Researcher: The target is a DUF3137 domain-containing protein from Alphaproteobacteria, possibly just one domain of it: MNEAALAVAAGGVGALFWAHNRDRRRAIARRQSVFDNCRGLLKDAEKCGDGRGYPELHGQHHEHPVQLALINDTVQLRKLPILWVSVTLQRPLPHWPGALDIMIRPTNTEYYSPHSSLADGLPTPEGWDADAVIRCEDRVRLAPHLDRLTPHVCEFLSDGRGKNMLITPRGVRLIWRVEESRRGHYLAMRQPLYENEQLDRGQMQRLLDIAHGLASDLGKEIH

The starting design is a 65-residue minibinder: MREREELAKLKAKVLRDFYDVLISGRGEEKFERRLFKYLRIAEQYPEFRDEAYKIFFSYLRRRRR

The predicted pose of the binder on its target:
């Protein structure tokens, strides 16, 4: 190989390395920007993370700790990856007697919730999405409280993007679909491509309000 | 017979610890300790073993994220 051919080969390798590094930096920047539209949603907001993956946002909503986090769900077999957001509100619920978990169309692959491991279940009330499945710690203790959930569950599931609602004596957690990966890119590259990873401010406000309203209602004693 | 009852109680404690980690983000050390104790004993009982691995893989996938 002559000197000119070696120089072209070296330049080609350098260009490929630069393009790869640029693409990696762009992907990191997109993940790091997911909360850009959420400024001011939480009091004392703090973004946390390793600077490369999806960050978490911690703060307060109506004087209770809240965590927003992203779940890049790439482990589902035969389904496109999904980007979920989790909204977690820490609030003691002393009159709520155990764990209850509601999931839309559970497939036993949802690693972000111990839904299938809960010992009991409850029938889905009329008026709820028919695809909602309820598991709980103890159906005897939780059945009398179930109707209290109806307005909150119906609101949460009304946009077709709600996946999971967890209620425990320590608080509530919502899992909601941000985006689904583009089919063509995932099938070709085996990497998810989400067109818009930034969280919509209005939708995040709505999820926070659902979590707050639910926790406020459950914090009241039943008479 | 008594060991199966103790495993069911241990599973319930492991799940409560898991919920606490999911909600608060704290208590991972306690959860891990009880999870590994549960895994070690549950491996001898097929009905508990399969459930224990489900919880374990949920934890691993969550931790990597």
């Amino acid at each position: 190989m002559n000197e000119a051919a070696l120089a072209v080969a070296a330049g080609g390798v350098g260009a490929l390395f630069w393009a790869h590094n640029r693409d990696r930096r762009r992907a990191i920047a997109r993940r790091q920007s997911v909360f850009d539209n959420c400024r001011g949603l939480l009091k004392d907001a703090e973004k946390c993370g390793d600077g490369r993956g999806y960050p978490e946002l911690h703060g307060q909503h109506h004087e209770h700790p809240v965590q927003l986090a992203l779940i890049n769900d790439t482990v589902q077999l035969r389904k496109l990856p999904i980007l979920w957001v989790s909204v977690t509100l820490q609030r003691p619920l002393p009159h709520w007697p155990g764990a209850l978990d509601i999931m839309i169309r559970p497939t036993n692959t949802e690693y972000y919730s111990p839904h299938s491991s809960l010992a009991d279940g409850l029938p889905t009330p009329e008026g709820w999405d028919a695809d909602a499945v309820i598991r709980c710690e103890d159906r005897v203790r939780l059945a009398p409280h179930l109707d209290r959930l109806t307005p909150h569950v119906c609101e949460f599931l009304s946009d077709g993007r709600g996946k999971n609602m967890l209620i425990t004596p320590r608080g509530v957690r919502l899992i909601w679909r941000v985006e689904e990966s583009r089919r063509g890119h995932y099938l070709a590259m085996r990497q998810p491509l989400y067109e818009n990873e930034q969280l919509d401010r209005g939708q995040m406000q709505r999820l926070l309000d659902i979590a707050h309203g639910l926790a406020s209602d459950l914090g009241k004693e039943i008479h | 017979m008594r060991e199966r009852e103790e495993l069911a109680k241990l599973k319930a404690k492991v799940l409560r610890d898991f919920y606490d980690v999911l909600i608060s983000g704290r208590g991972e050390e306690k959860f891990e300790r009880r999870l590994f104790k549960y895994l070690r004993i549950a491996e001898q009982y097929p009905e508990f073993r399969d459930e224990a691995y489900k919880i374990f893989f949920s934890y691993l996938r969550r931790r990597r994220r």

What does the site look like?

Modeller: It combines strands, including the target's Thr88, Ala99, Leu166 and Arg173, with a helical stretch carrying Pro114 and Ser117 and loops bearing Tyr111, Glu137 and Arg170. The binder meets it with its first and third helices. Every structure and outcome here is computed rather than measured. Each variant is compared with the template, the best design so far.

Researcher: Take leucine 22 to proline. That first-helix leucine rests against the target's Arg173.

Modeller: This is predicted to destabilize the complex severely, leaving no reliable binding pose. Proline lacks the backbone hydrogen a helix needs, so it probably distorts the helix carrying most of the interface.

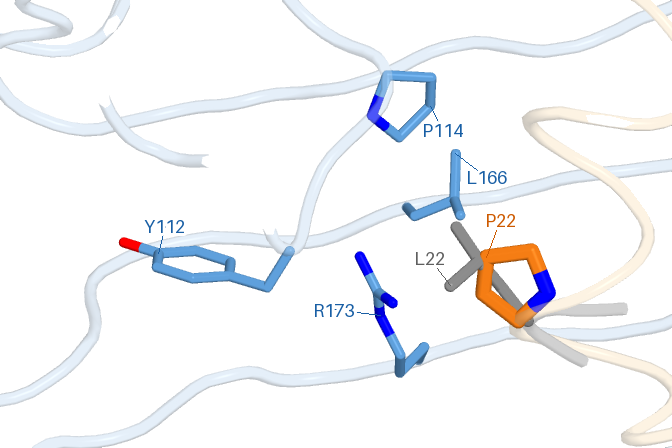
Leucine 22 to proline near Pro114 and Arg173, with the old side chain gray, the new one orange and target residues blue. Dashes in these pictures mark polar contacts in a single prediction; the text goes by what most predictions agree on, which may be fewer bonds.

Researcher: What about tyrosine 19 to leucine? The ring, also in the first helix, touches the target's Ala99, Pro114, Leu118 and Thr168.

Modeller: Predicted stability is about unchanged, so the template stays. Leucine keeps Ala99 and Pro114 and reaches Leu166, although the binder's Lys11 and Arg16 lose polar contacts. This largely nonpolar patch apparently does not require a ring.

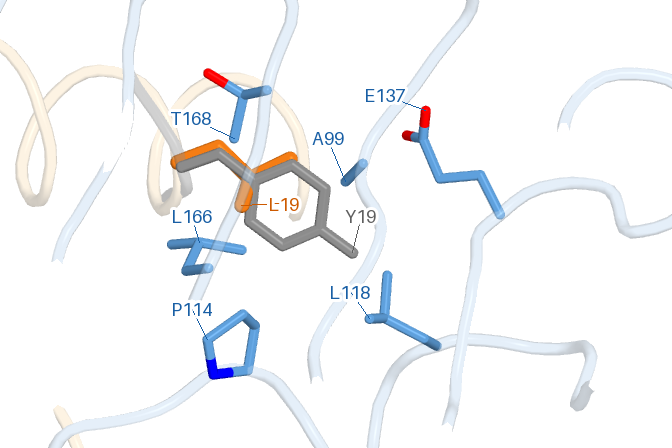
Tyrosine 19 to leucine among Ala99, Pro114, Leu118 and Leu166.

Researcher: And tyrosine 19 to methionine, with lysine 11 to threonine and isoleucine 55 to methionine? Lys11 hydrogen-bonds to the backbone of the target's Ser117, and Ile55 leans on that serine.

Modeller: Together they are predicted to destabilize the complex greatly. No dependable pose emerges. Threonine may be too short for lysine's bond, but no single substitution can be blamed.

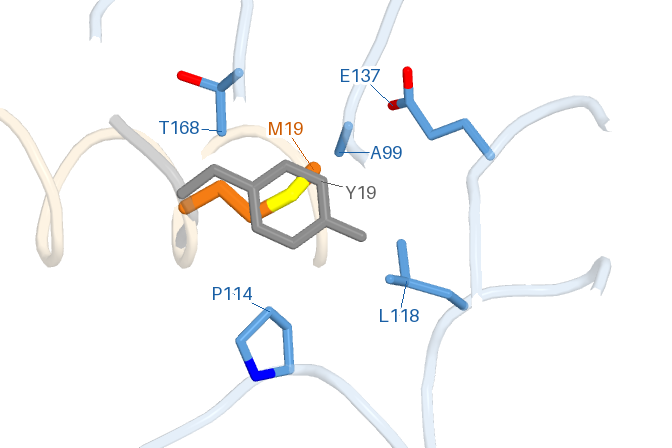
Tyrosine 19 to methionine beside Ala99, Pro114 and Leu118.

Researcher: Consider leucine 15 to tyrosine, serine 24 to aspartate and arginine 61 to asparagine. On the target, Leu15 meets Ser117, Ser24 grazes Gln90 and Arg61 lies against Tyr111.

Modeller: The prediction is a strongly destabilized complex with no clear arrangement. Crowding near Ser117, the added negative charge or lost reach toward Tyr111 could each contribute.

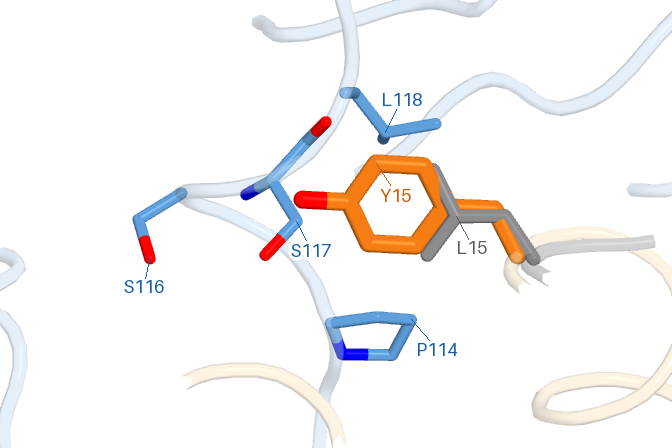
Leucine 15 to tyrosine near Pro114 and Ser117, overlaid on the template's pose.

Researcher: How does serine 24 to glutamate fare alone, given that serine only brushes the target's Gln90?

Modeller: It is predicted to destabilize the complex sharply, and placement becomes uncertain. So faint a contact doesn't explain that. Perhaps the end of the first helix accommodates an acidic side chain poorly.

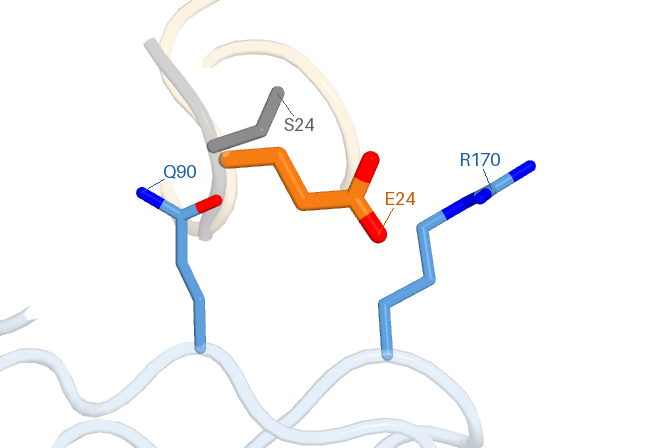
Serine 24 to glutamate near Gln90 and Arg170, overlaid on the template's pose.

Researcher: Suppose we combine aspartate 20 to glutamate, valine 21 to isoleucine and glutamine 44 to arginine. Asp20 forms a salt bridge with the target's Arg170; the others make no lasting target contact.

Modeller: That variant is predicted to destabilize the complex heavily and yields no trustworthy pose. Glutamate keeps the charge, but its extra carbon might misalign the bridge. The accompanying substitutions leave that unsettled.

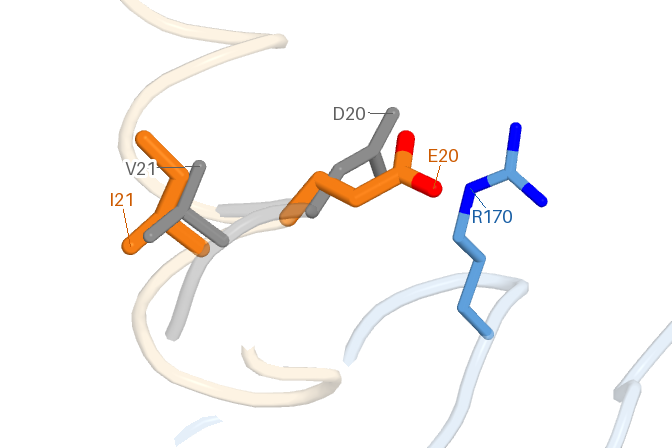
Aspartate 20 to glutamate and valine 21 to isoleucine, with Arg170, overlaid on the template's pose.

Researcher: What happens with isoleucine 23 to leucine? Ile23 nestles against the target's Thr88, Gln90, Arg170, Gly171 and Val172.

Modeller: A large destabilization is predicted, with no convincing docking. The two residues are equal in size and both hydrophobic, which suggests this spot is sensitive to where the side chain branches.

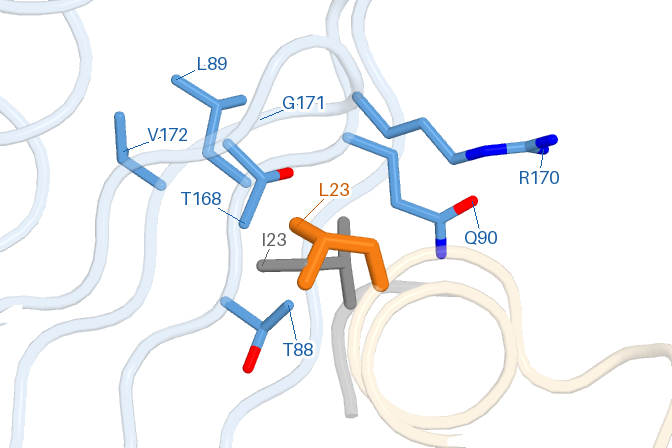
Isoleucine 23 to leucine beside Thr88, Gln90, Gly171 and Val172.

Researcher: And glutamate 51 to leucine? This third-helix glutamate hydrogen-bonds to the target's Ser117.

Modeller: Leucine is predicted to destabilize the complex drastically, and the binder finds no definite position. Its side chain cannot hydrogen-bond, so the serine probably loses an important partner.

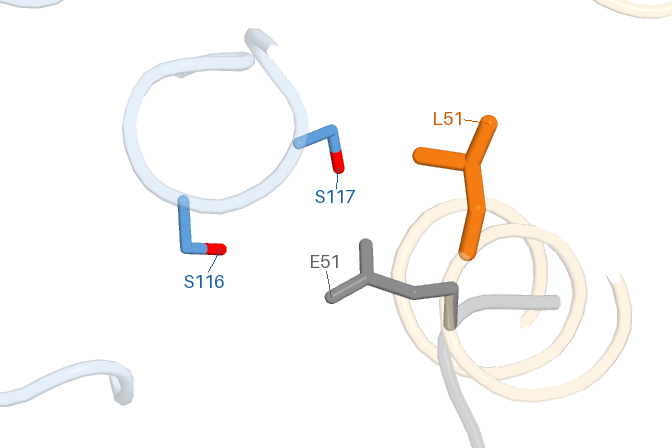
Glutamate 51 to leucine near Ser116 and Ser117.

Researcher: Take leucine 22 to tyrosine, isoleucine 23 to glycine and serine 58 to phenylalanine. The first two contact the target around Arg173 and Gly171; Ser58 touches its Tyr111 and hydrogen-bonds to that residue's backbone.

Modeller: This combination is predicted to destabilize the complex profoundly, with no credible pose. Glycine removes a well-packed side chain, phenylalanine removes a hydroxyl and both new rings need room. Their effects cannot be separated.

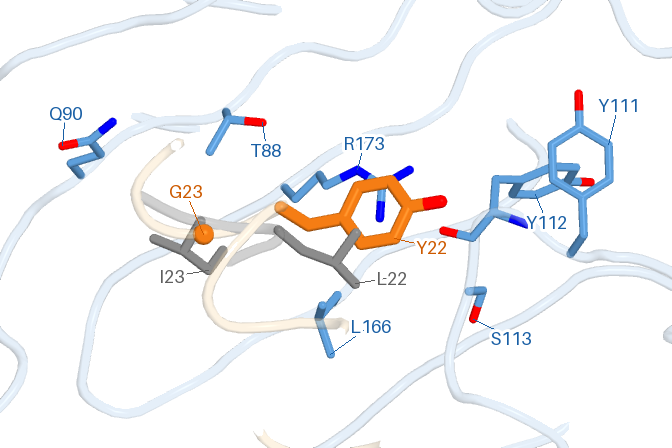
Isoleucine 23 to glycine and leucine 22 to tyrosine near Thr88, Tyr111 and Arg173.

Researcher: What about isoleucine 23 to phenylalanine, at that same contact with the target's Thr88 and Gly171?

Modeller: The complex is predicted to be far less stable, its arrangement unresolved. The ring may be too bulky. Taken with leucine, this suggests that hydrophobicity is insufficient without the matching shape.

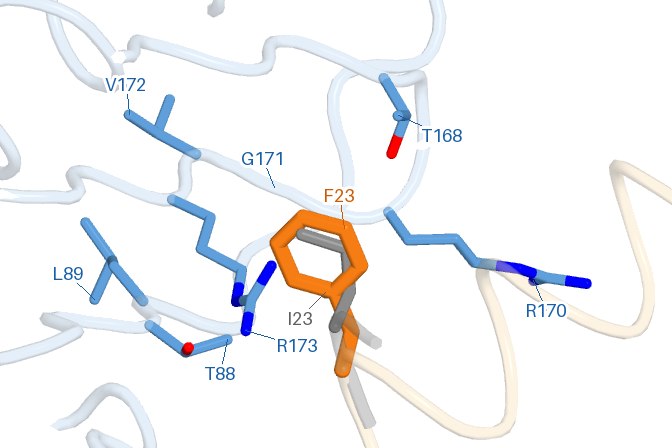
Isoleucine 23 to phenylalanine beside Thr88, Gly171 and Val172.

Researcher: How about aspartate 20 to arginine, where aspartate pairs with the target's Arg170?

Modeller: Reversing the charge is predicted to destabilize the complex severely. No reliable pose remains, plausibly because two repelling positive charges replace a salt bridge.

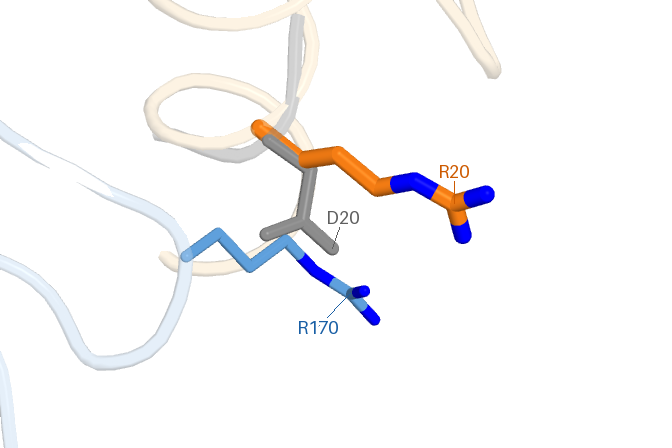
Aspartate 20 to arginine near Arg170, overlaid on the template's pose.

Researcher: And glutamate 51 to aspartate, at the hydrogen bond with the target's Ser117?

Modeller: This is predicted to stabilize the complex, and it becomes the template. Aspartate keeps the bond that leucine could not make. With one carbon fewer, it may give up less flexibility on binding, though the contacts themselves show no difference.

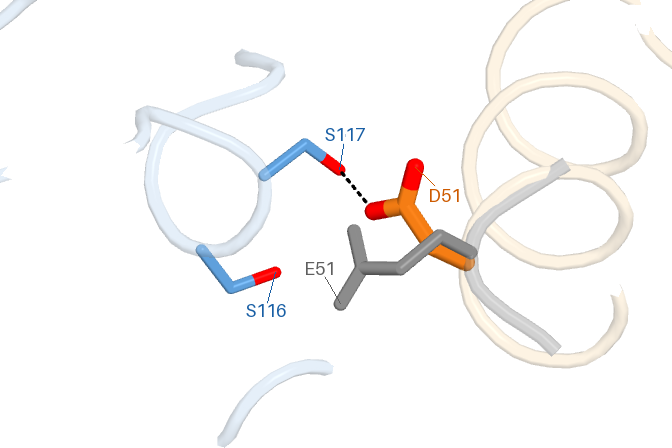
Glutamate 51 to aspartate near Ser116 and Ser117.

Researcher: What does phenylalanine 56 to glutamate do? That third-helix ring has no persistent contact with the target.

Modeller: It is predicted to stabilize the complex and joins Asp51 in the template. The glutamate makes no steady contact either. However, the binder's Arg16 now packs against the target's Glu137, Tyr19 hydrogen-bonds to the Pro114 backbone and Ile23 reaches Leu166. The effect seems indirect, perhaps a shift in how the helices sit.

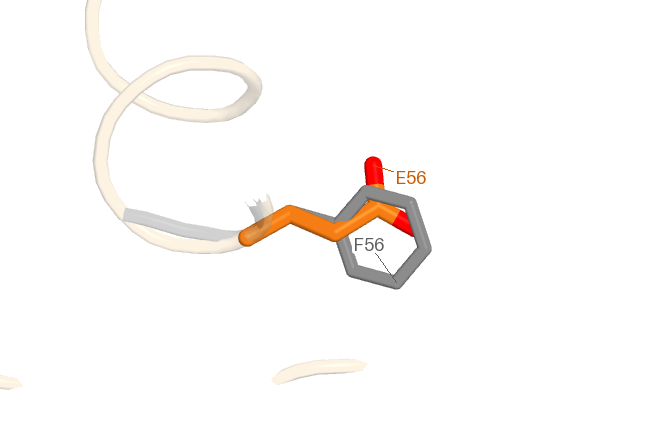
Phenylalanine 56 to glutamate, with no target residue close enough to draw.

Researcher: Consider tyrosine 19 to asparagine, aspartate 20 to glutamate and isoleucine 23 to glycine. These positions cover the target's Pro114 patch, Arg170 and the surface around Gly171, respectively.

Modeller: The trio is predicted to destabilize the complex greatly, leaving no firm pose. Losing two large packing residues is a plausible cause, though the lengthened acid may contribute too.

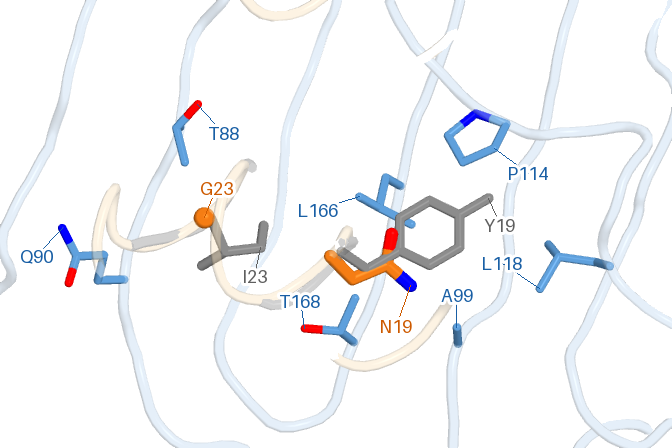
Tyrosine 19 to asparagine and isoleucine 23 to glycine near Thr88, Pro114 and Leu166, overlaid on the template's pose.

Researcher: How does tyrosine 19 to leucine fare on this template? The tyrosine now touches the target's Ala99, Leu118 and Leu166, besides packing and bonding with Pro114.

Modeller: Again there is no appreciable predicted change, and tyrosine stays. Leucine retains only Pro114 and Leu166. The binder's Lys11, Leu15 and Arg16 lose some packing, while Leu22 gains the target's Pro114 and Arg61 bonds to the Asn72 backbone. These shifts may roughly cancel.

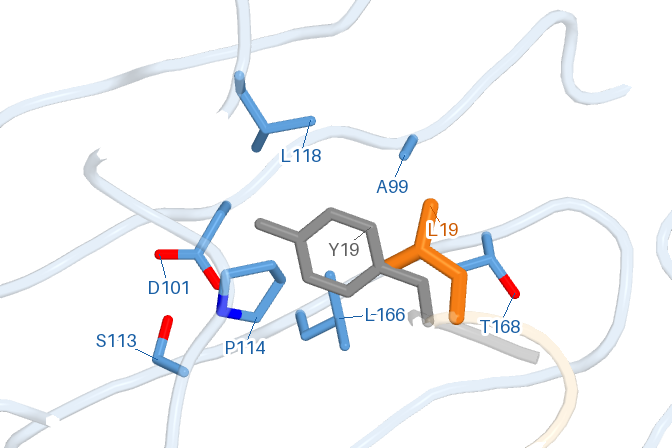
Tyrosine 19 to leucine among Ala99, Pro114, Leu118 and Leu166.

Researcher: And leucine 15 to asparagine? Leu15 currently sits against the target's Pro114, Ser117 and Leu118.

Modeller: That is predicted to destabilize the complex substantially. Asparagine only skims Ser117, and the binder's Lys11 loses its hold on that serine. A polar amide probably cannot replace leucine's cover over the nonpolar proline and leucine.

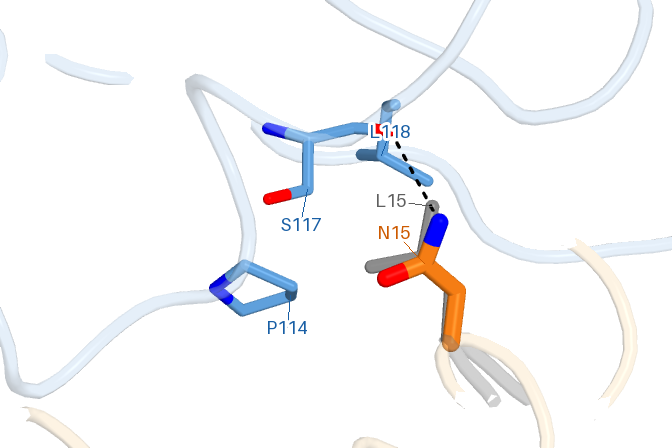
Leucine 15 to asparagine near Pro114, Ser117 and Leu118.

Researcher: Take tyrosine 19 to methionine, valine 21 to leucine and glutamine 44 to arginine. Only the tyrosine consistently touches the target, around Pro114.

Modeller: The set is predicted to stabilize the complex, so all three enter the template. Methionine gives up the backbone hydrogen bond but contacts the target's Ala99, Pro114, Leu118, Leu166 and Thr168. Leu21 and Arg44 make no lasting contact, and the binder's Leu15 and Phe18 leave Pro114. Methionine's flexibility may suit the patch, but it cannot take sole credit. Both it and Arg44 also appear in earlier, destabilizing combinations.

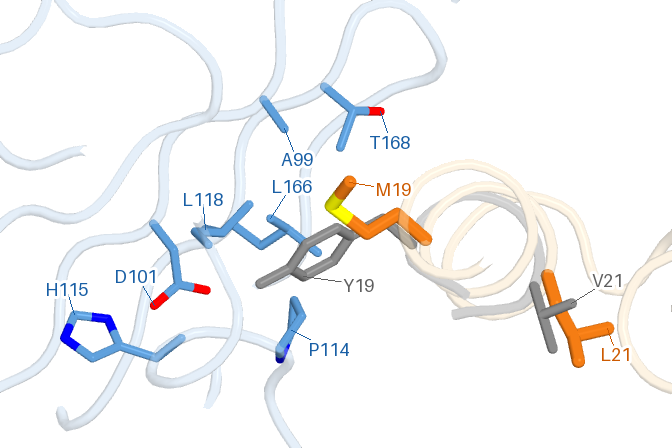
Tyrosine 19 to methionine and valine 21 to leucine, with Ala99, Pro114, Leu118, Leu166 and Thr168.

Researcher: What about arginine 16 to histidine? The arginine forms a salt bridge with the target's Glu137.

Modeller: Histidine is predicted to destabilize the complex, so arginine stays. It still touches Glu137 and hydrogen-bonds to it, but being mostly uncharged, it probably attracts the acid less strongly.

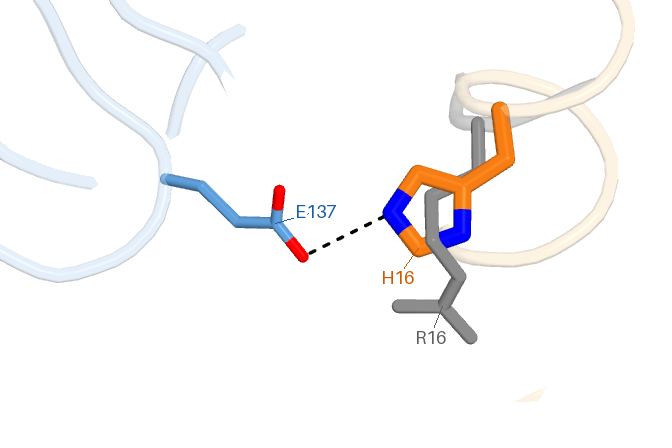
Arginine 16 to histidine beside Glu137.

Researcher: Which design is best overall?

Modeller: The template carrying Met19, Leu21, Arg44, Asp51 and Glu56: MREREELAKLKAKVLRDFMDLLISGRGEEKFERRLFKYLRIAERYPEFRDDAYKIEFSYLRRRRR

Its complex is predicted to be far more stable than the starting one, with a confidently modelled interface. Additional contacts include a hydrogen bond from the binder's Arg26 to the target's Gln90 and a salt bridge from Arg65 to the target's own Glu56.

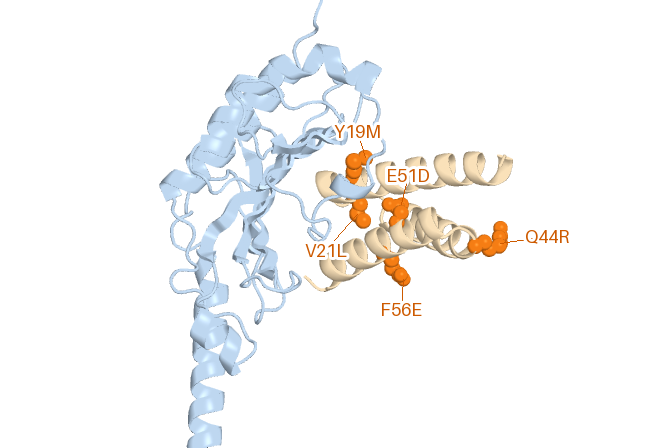
The final complex, with the target pale blue, the binder pale orange and side chains that differ from the start as orange spheres.

Researcher: So what does this target want from a binder?

Modeller: The predictions favor a first helix with a hydrophobic face: leucine at 15 near the target's Ser117, methionine, tyrosine or leucine at 19 over Pro114, and specifically isoleucine at 23 against Gly171 and Val172. Beside these, they favor complementary charges, with Arg16 facing the target's Glu137 and Asp20 facing Arg170.

On the third helix, they favor a short acid at 51 to bond with Ser117, and glutamate over phenylalanine at 56, away from the interface. The binder's Lys11 also holds Ser117, and Ser58 and Arg61 hold Tyr111, though none is varied alone.

They disfavor asparagine at 15, histidine at 16, a positive charge at 20, proline at 22, a reshaped side chain at 23, glutamate at 24 and a nonpolar residue at 51.